The binder in this post covers a patch of YbaK, a Cys-tRNA(Pro)/Cys-tRNA(Cys) deacylase from Rhizobacter sp., where an exposed strand runs between glycine-rich loops and a helix. Aromatic and aliphatic side chains share this surface with a lysine and an arginine.

The target sequence, which may be one domain of the protein: MTEAPQSISFKAMARRQQALAALIMQDQDARALVVLMHGDCKVSTKNLARQIGAKSVEPCTPEMANRHSGYLVGGTSPFGTRRVMPVFIESTILQLPKILINGGRRGYLVGIAPQVCVDLLAARPVQCALTELI

The starting 75-residue minibinder: MILKGPKGAEIYKEDEEGIKLPAKHDDNARETLLKLFKDLREDLEEEFGDEEEVEAEFNRVYNVVRALFPDFELD

Predicted complex (target, then binder):
Amino acid sequence: MTEAPQSISFKAMARRQQALAALIMQDQDARALVVLMHGDCKVSTKNLARQIGAKSVEPCTPEMANRHSGYLVGGTSPFGTRRVMPVFIESTILQLPKILINGGRRGYLVGIAPQVCVDLLAARPVQCALTELI
Amino acid sequence: MILKGPKGAEIYKEDEEGIKLPAKHDDNARETLLKLFKDLREDLEEEFGDEEEVEAEFNRVYNVVRALFPDFELD
């Protein structure tokens, strides 16, 4: 029996930091990159830029994110992207036993150990999570 | 046929009420993935009348699965 004692919705799983967002961002030279972040956290673009040696980092528009990744908003995955992009992962995610990330379309999720992102995507740990304000 | 991919990787189809239907890659991973894609195509054909849109949406999921299970093929 692998079924949990209680039913957990997708939103509740995101609150438990098992569900991640894959965010497509770009540096000052418009070079795309992927950030894997807890679904309930924001990215400190200042901290991210410092750690990757960029002058600045900003989120892509939905249109540019689609152009780089091949995915639409709500379905963005770090796997199988149209362009190969460097992948960065919030370091506290690596402490989780399992994560859920988009499977390329809303309603489809991939459950993996976070180490898979390091092994398959060469994801580099970064410390860029912002928690909600008090 | 044994599919090679990360240990314990799972694919879930979430309905609108948040029920998870995991697709495991264990002993029956190929059969599970084939069923996932059969169901996906049926859902897409109900949602979209345009074959080009169906194929684009189908391939987005297929590309993720191929990245995780590079030995998996539909045919």

Every structure here, and every gain, loss or tie, is a computational estimate rather than a measurement.

At the start, the binder's first strand pairs with the target backbone at G107, L109 and G111, while its two helices cover target Y71, F79, R105 and Y108. Each variant is compared with the baseline, the best design so far.

If the binder is given F48Q, it is predicted to bind no differently, so the baseline stays. The loop residue F48 only grazes target R105, and glutamine makes no lasting contact. Binder L44 also slips off that arginine, at no apparent cost.

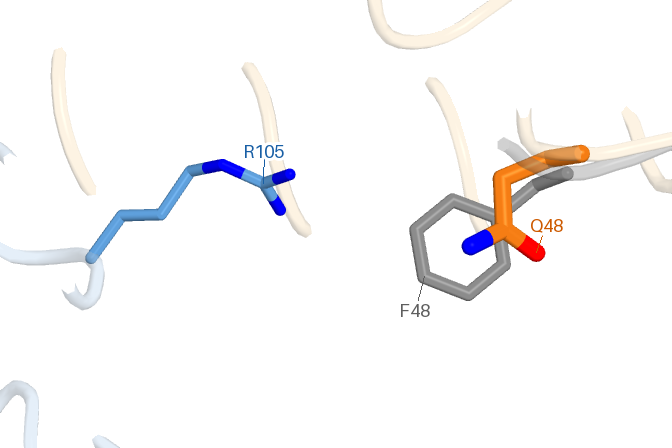
F48Q beside target R105, with the old side chain in gray, the new one in orange and target residues in blue. In every panel, a dashed line is a polar contact in that particular model; the text goes by what most predictions agree on, which may be fewer bonds.

Due to L68F, the predicted interaction is badly undermined. L68, in the second helix, rests against target F79 and V110. Phenylalanine keeps both and also reaches target I112 and L120. The extra contacts don't explain the loss, though the ring may be too bulky to sit comfortably.

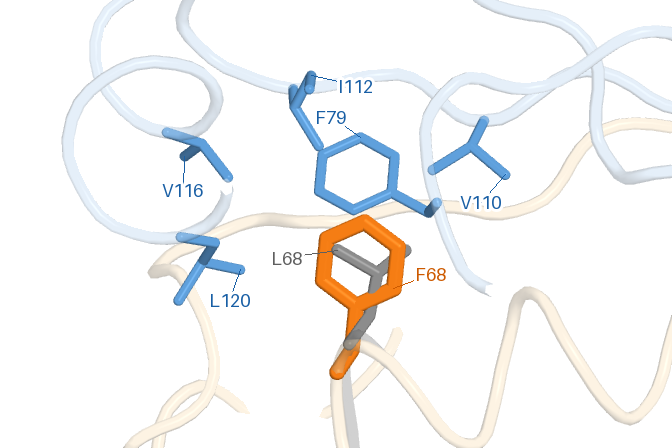
L68F among target F79, V110, I112, V116 and L120.

Should the binder carry E10R, R60F and L68I, its affinity is expected to fall sharply. In the baseline, E10 forms a salt bridge with target K98, and R60 hydrogen-bonds to the backbone of target G70 while lying against Y71, L72 and G104. The variant cannot be placed reliably on the target. Charge repulsion, a lost hydrogen bond and a different shape at position 68 are all plausible causes.

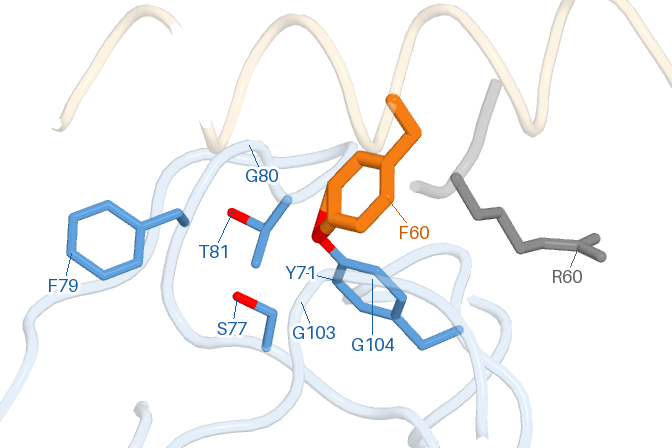
R60F with target Y71, F79, G103 and G104.

Incorporating A9V and I19M is predicted to boost affinity, and this variant becomes the baseline. The loop residue A9 only brushes target G111 and I112, whereas the larger valine settles against I112. Position 19, in the second strand, has no stable contact before or after. The binder also shifts, gaining a hydrogen bond from its G8 backbone to target K98 while losing one from Y12. Better hydrophobic packing is a tempting explanation, but neither change is tested alone.

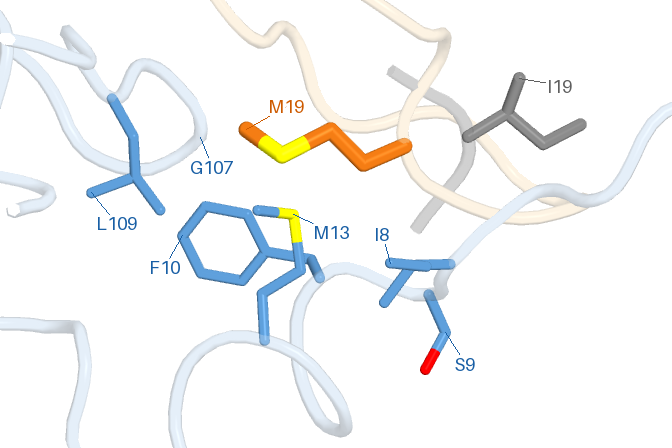
I19M near target I8, F10, M13 and L109.

If the binder is given E10M and G18A, it is predicted to bind worse. Methionine loses both the salt bridge to target K98 and the backbone hydrogen bond to target G111, and as the binder shifts, its P6 leaves target V116 and L120. Loop position 18 has only a faint contact to lose, so the disturbed strand is the likelier cause.

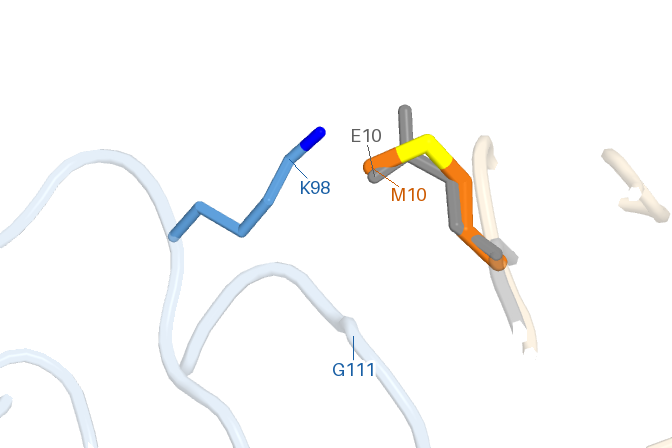
E10M beside target K98 and G111.

Due to L44Q, the modelled interaction is weakened. L44, in the first helix, lies against target R105, and glutamine fails to hold that contact, although binder L40 and E57 pick up some packing there. An arginine has a long hydrocarbon stem beneath its charge, which leucine probably covers better.

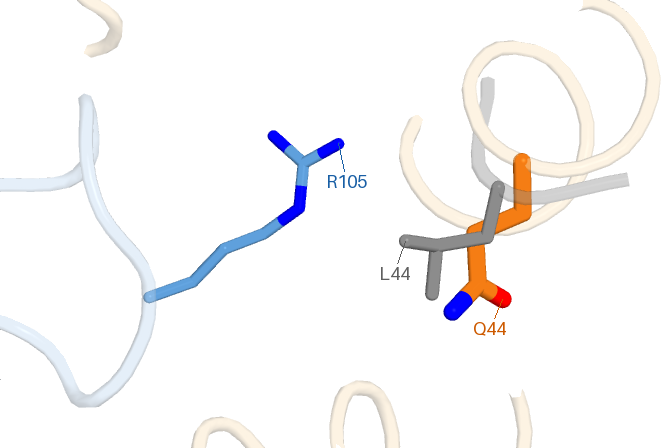
L44Q next to target R105.

Should the binder carry M19N, its computed affinity will hold steady. Neither side chain engages the target consistently in this comparison, which fits the tie. The baseline keeps methionine.

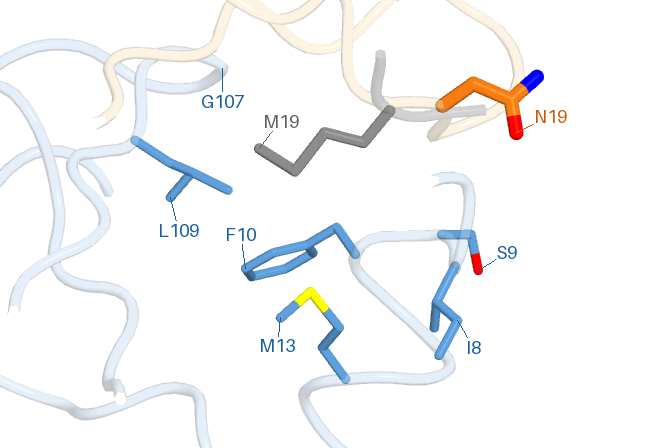
M19N near target I8, F10, M13 and L109.

Incorporating V9M, E10Q and R60D greatly reduces predicted affinity. M9 touches target V110 as well as I112, and Q10 trades the salt bridge with target K98 for a hydrogen bond. The short D60 still meets target Y71 and G104 but loses L72 and the hydrogen bond to G70. That loss of reach may matter, though the three changes cannot be separated.

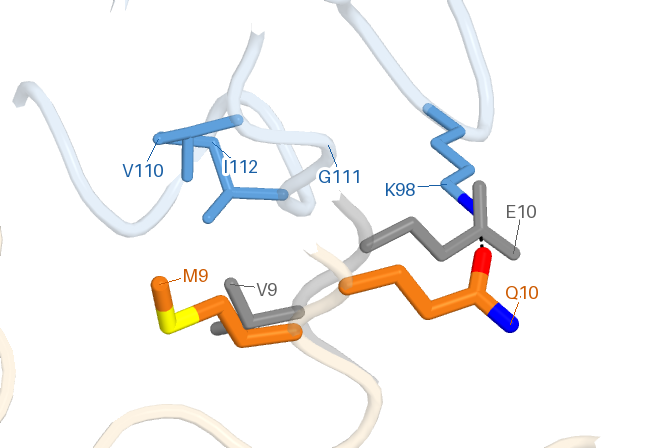
E10Q and V9M with target K98, V110, G111 and I112.

Given E10Q, K13E and L36H, the binder is expected to bind less well. It shifts position, and Q10 keeps its backbone bond to target G111 but lets go of K98. Position 13 stays against target Y108, now with the opposite charge, while position 36 loses its light touch on that ring. Any of these could contribute.

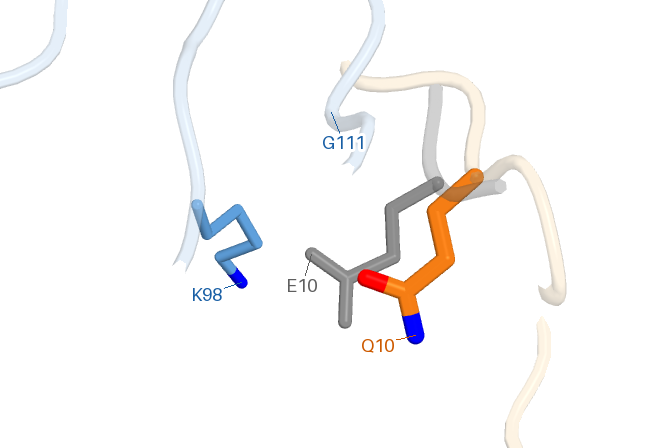
E10Q beside target K98 and G111.

With E10S, the predicted interaction is undisturbed, and the baseline keeps E10. Serine preserves the backbone bond to target G111 and hydrogen-bonds to target K98. The salt bridge therefore seems dispensable when a polar contact and the strand pairing survive.

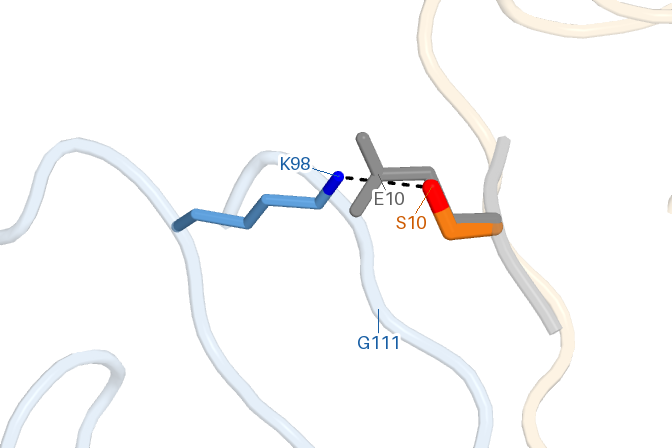
E10S beside target K98 and G111.

Should the binder carry P22V, its affinity is expected to rise, making this the new baseline. Neither residue holds a contact with the target. Elsewhere, binder L68 regains target V110, which it left in the earlier shift, while some contacts with target K98 and L109 fade. Valine suits a strand better than proline does, so it may help indirectly by settling the binder's second strand.

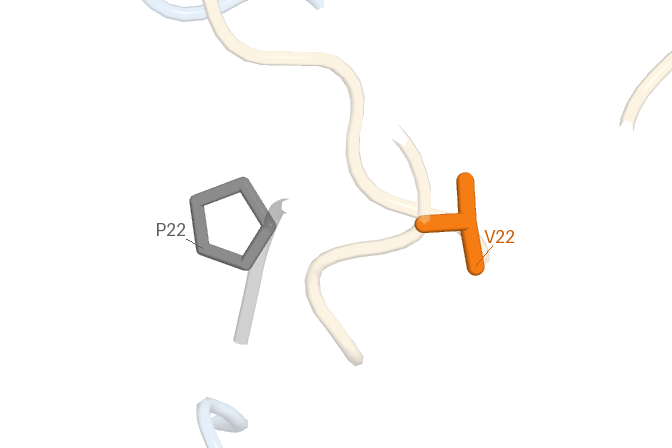
P22V, with the old binder laid onto the new pose and no target residue close enough to draw.

Incorporating P6M and L68T is predicted to reduce affinity. The loop proline touches target V116 and L120, but methionine keeps only L120. Threonine, smaller and more polar than leucine, keeps target F79 and loses V110. Both changes thin the hydrophobic packing, so either could be responsible.

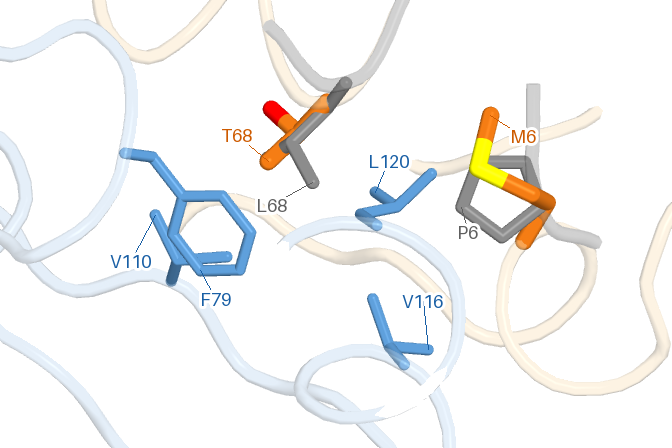
L68T and P6M with target F79, V110, V116 and L120.

If the binder is given M19D and V61Y, it is predicted to bind far worse. In the current baseline, M19 does engage the target, pairing with the backbone of I8 and touching F10, M13 and L109. Aspartate keeps only glancing contacts. In the second helix, V61 lies against target R105, whereas tyrosine meets target G103 and Y108, and binder L44 loses R105 too. A charge beside greasy residues and added bulk in the helix are both suspects.

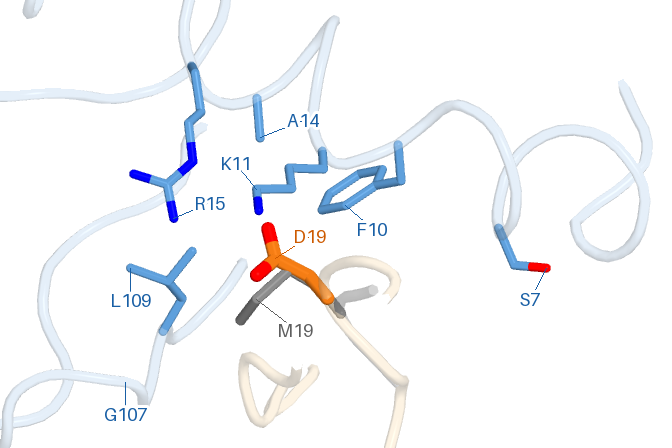
M19D near target F10, K11, R15 and L109.

Due to L21H, the computed interaction is undermined. Neither residue at this second-strand position has a persistent target contact, so the interface offers no explanation. Leucine may support the binder's own fold.

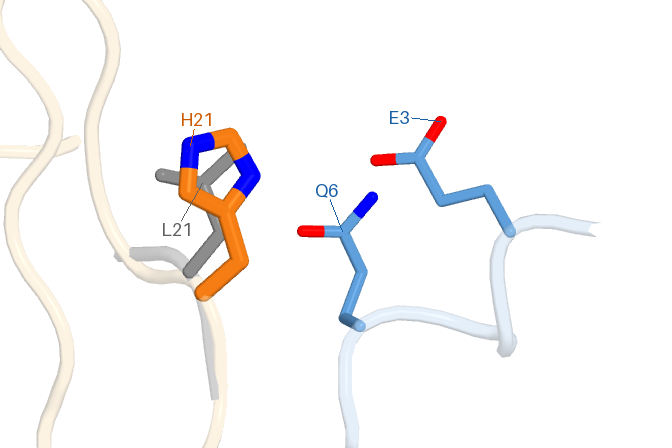
L21H with target E3 and Q6.

Should the binder carry L68K, its predicted affinity will fall steeply, and no dependable bound structure emerges. Lysine would bring a charge to the spot where leucine meets target F79 and V110, and burying it there is probably costly.

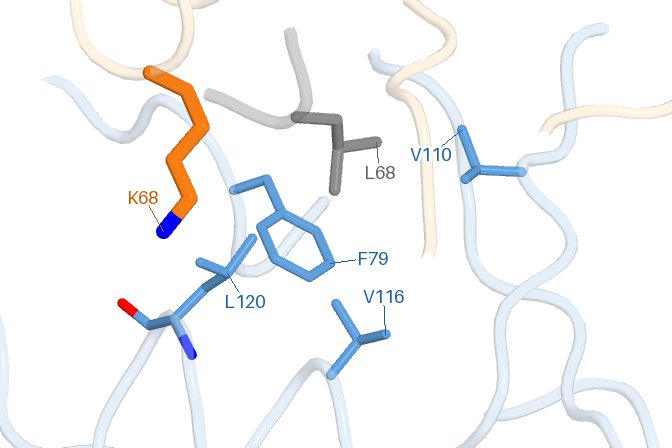
L68K laid onto the earlier design's pose, with target F79, V110, V116 and L120.

Incorporating A67G and L68D is expected to cut affinity severely. Again the binder's placement is uncertain. Glycine removes the methyl group that touches target F79 and tends to loosen helices, while aspartate, like lysine, would put a charge against a hydrophobic patch.

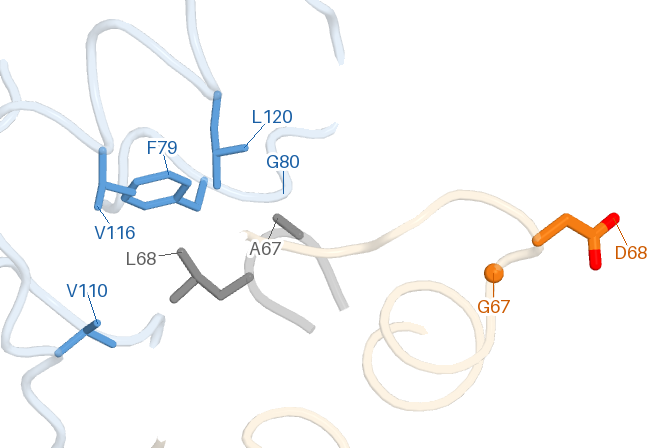
L68D and A67G laid onto the earlier design's pose, with target F79, G80 and V110.

If the binder is given E47W and A67L, it is expected to bind much worse. Tryptophan gives up the salt bridge to target R105 and finds no new partner. L67 still meets target F79, but along the same helix, binder R60, N63 and V64 lose target L72, G80 and Y71, respectively. The larger residue may be wedging the helix away, though its effect is not isolated.

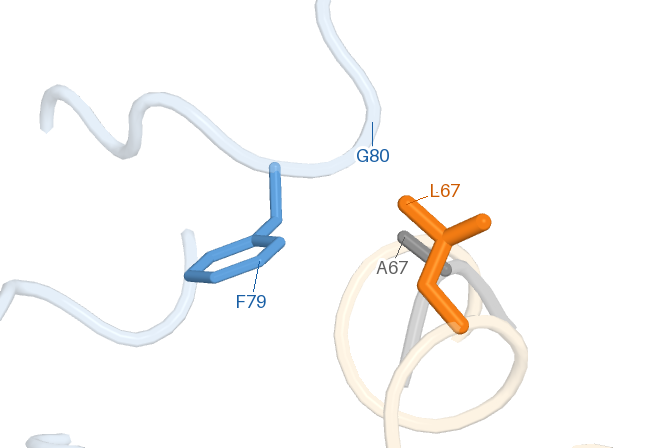
A67L beside target F79 and G80.

Due to K13Y, E17A and T32N, the predicted interaction is reinforced, and all three enter the baseline. K13 touches target Y108, and tyrosine covers G107 as well. Binder L36 and V61 also close in on Y108, although E14 and M19 each lose some packing. Neither A17 nor N32 holds on to the target. A snugger cluster around Y108 is a reasonable inference, but the gain belongs to the three changes together.

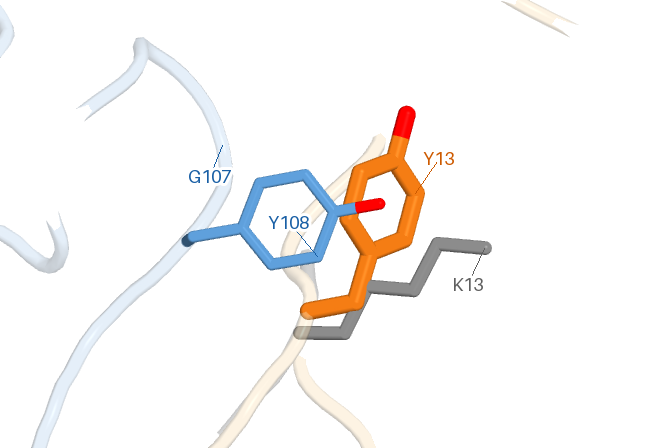
K13Y beside target G107 and Y108.

Should the binder carry Y12F and E47Q, its expected affinity will hold steady, so the baseline stays. Phenylalanine preserves the contact with target L100 and the backbone bond to target L109, suggesting that the hydroxyl adds little. Glutamine replaces the salt bridge to target R105 with a hydrogen bond, much as serine does at position 10.

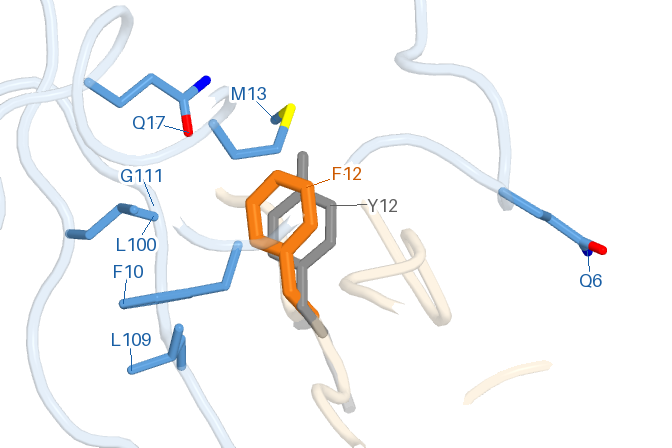
Y12F among target F10, M13, L100, L109 and G111.

The best design carries A9V, K13Y, E17A, I19M, P22V and T32N. It has a confidently modelled interface and is predicted to bind far better than the starting design.

Its sequence: MILKGPKGVEIYYEDEAGMKLVAKHDDNARENLLKLFKDLREDLEEEFGDEEEVEAEFNRVYNVVRALFPDFELD

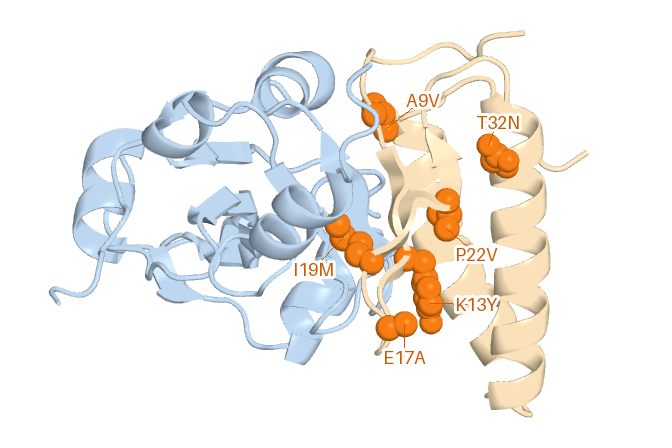
The whole final complex, with the target in pale blue, the binder in pale orange and side chains that differ from the start as orange spheres.

Against this target, the predictions favor a strand paired through binder positions 10, 12 and 14 to target G111, L109 and G107. Position 10 does well with glutamate or serine facing target K98, and position 12 with an aromatic ring against target L100. V9, Y13 and M19 add packing, though each arrives alongside other changes. Away from the contacts, valine is favored over proline at 22, and leucine over histidine at 21.

On the helices, the predictions favor surrounding target R105 with aliphatic L44 and V61 and polar partners at 47 and 57, while R60 reaches the backbone of target G70. The clearest preference is for leucine at 68, against target F79 and V110, where both a bulkier ring and a charge fare badly. Variants that enlarge 61 or 67, replace R60 or break the strand pairing also lose predicted affinity, so those are best avoided, with the caution that each appears only in combination.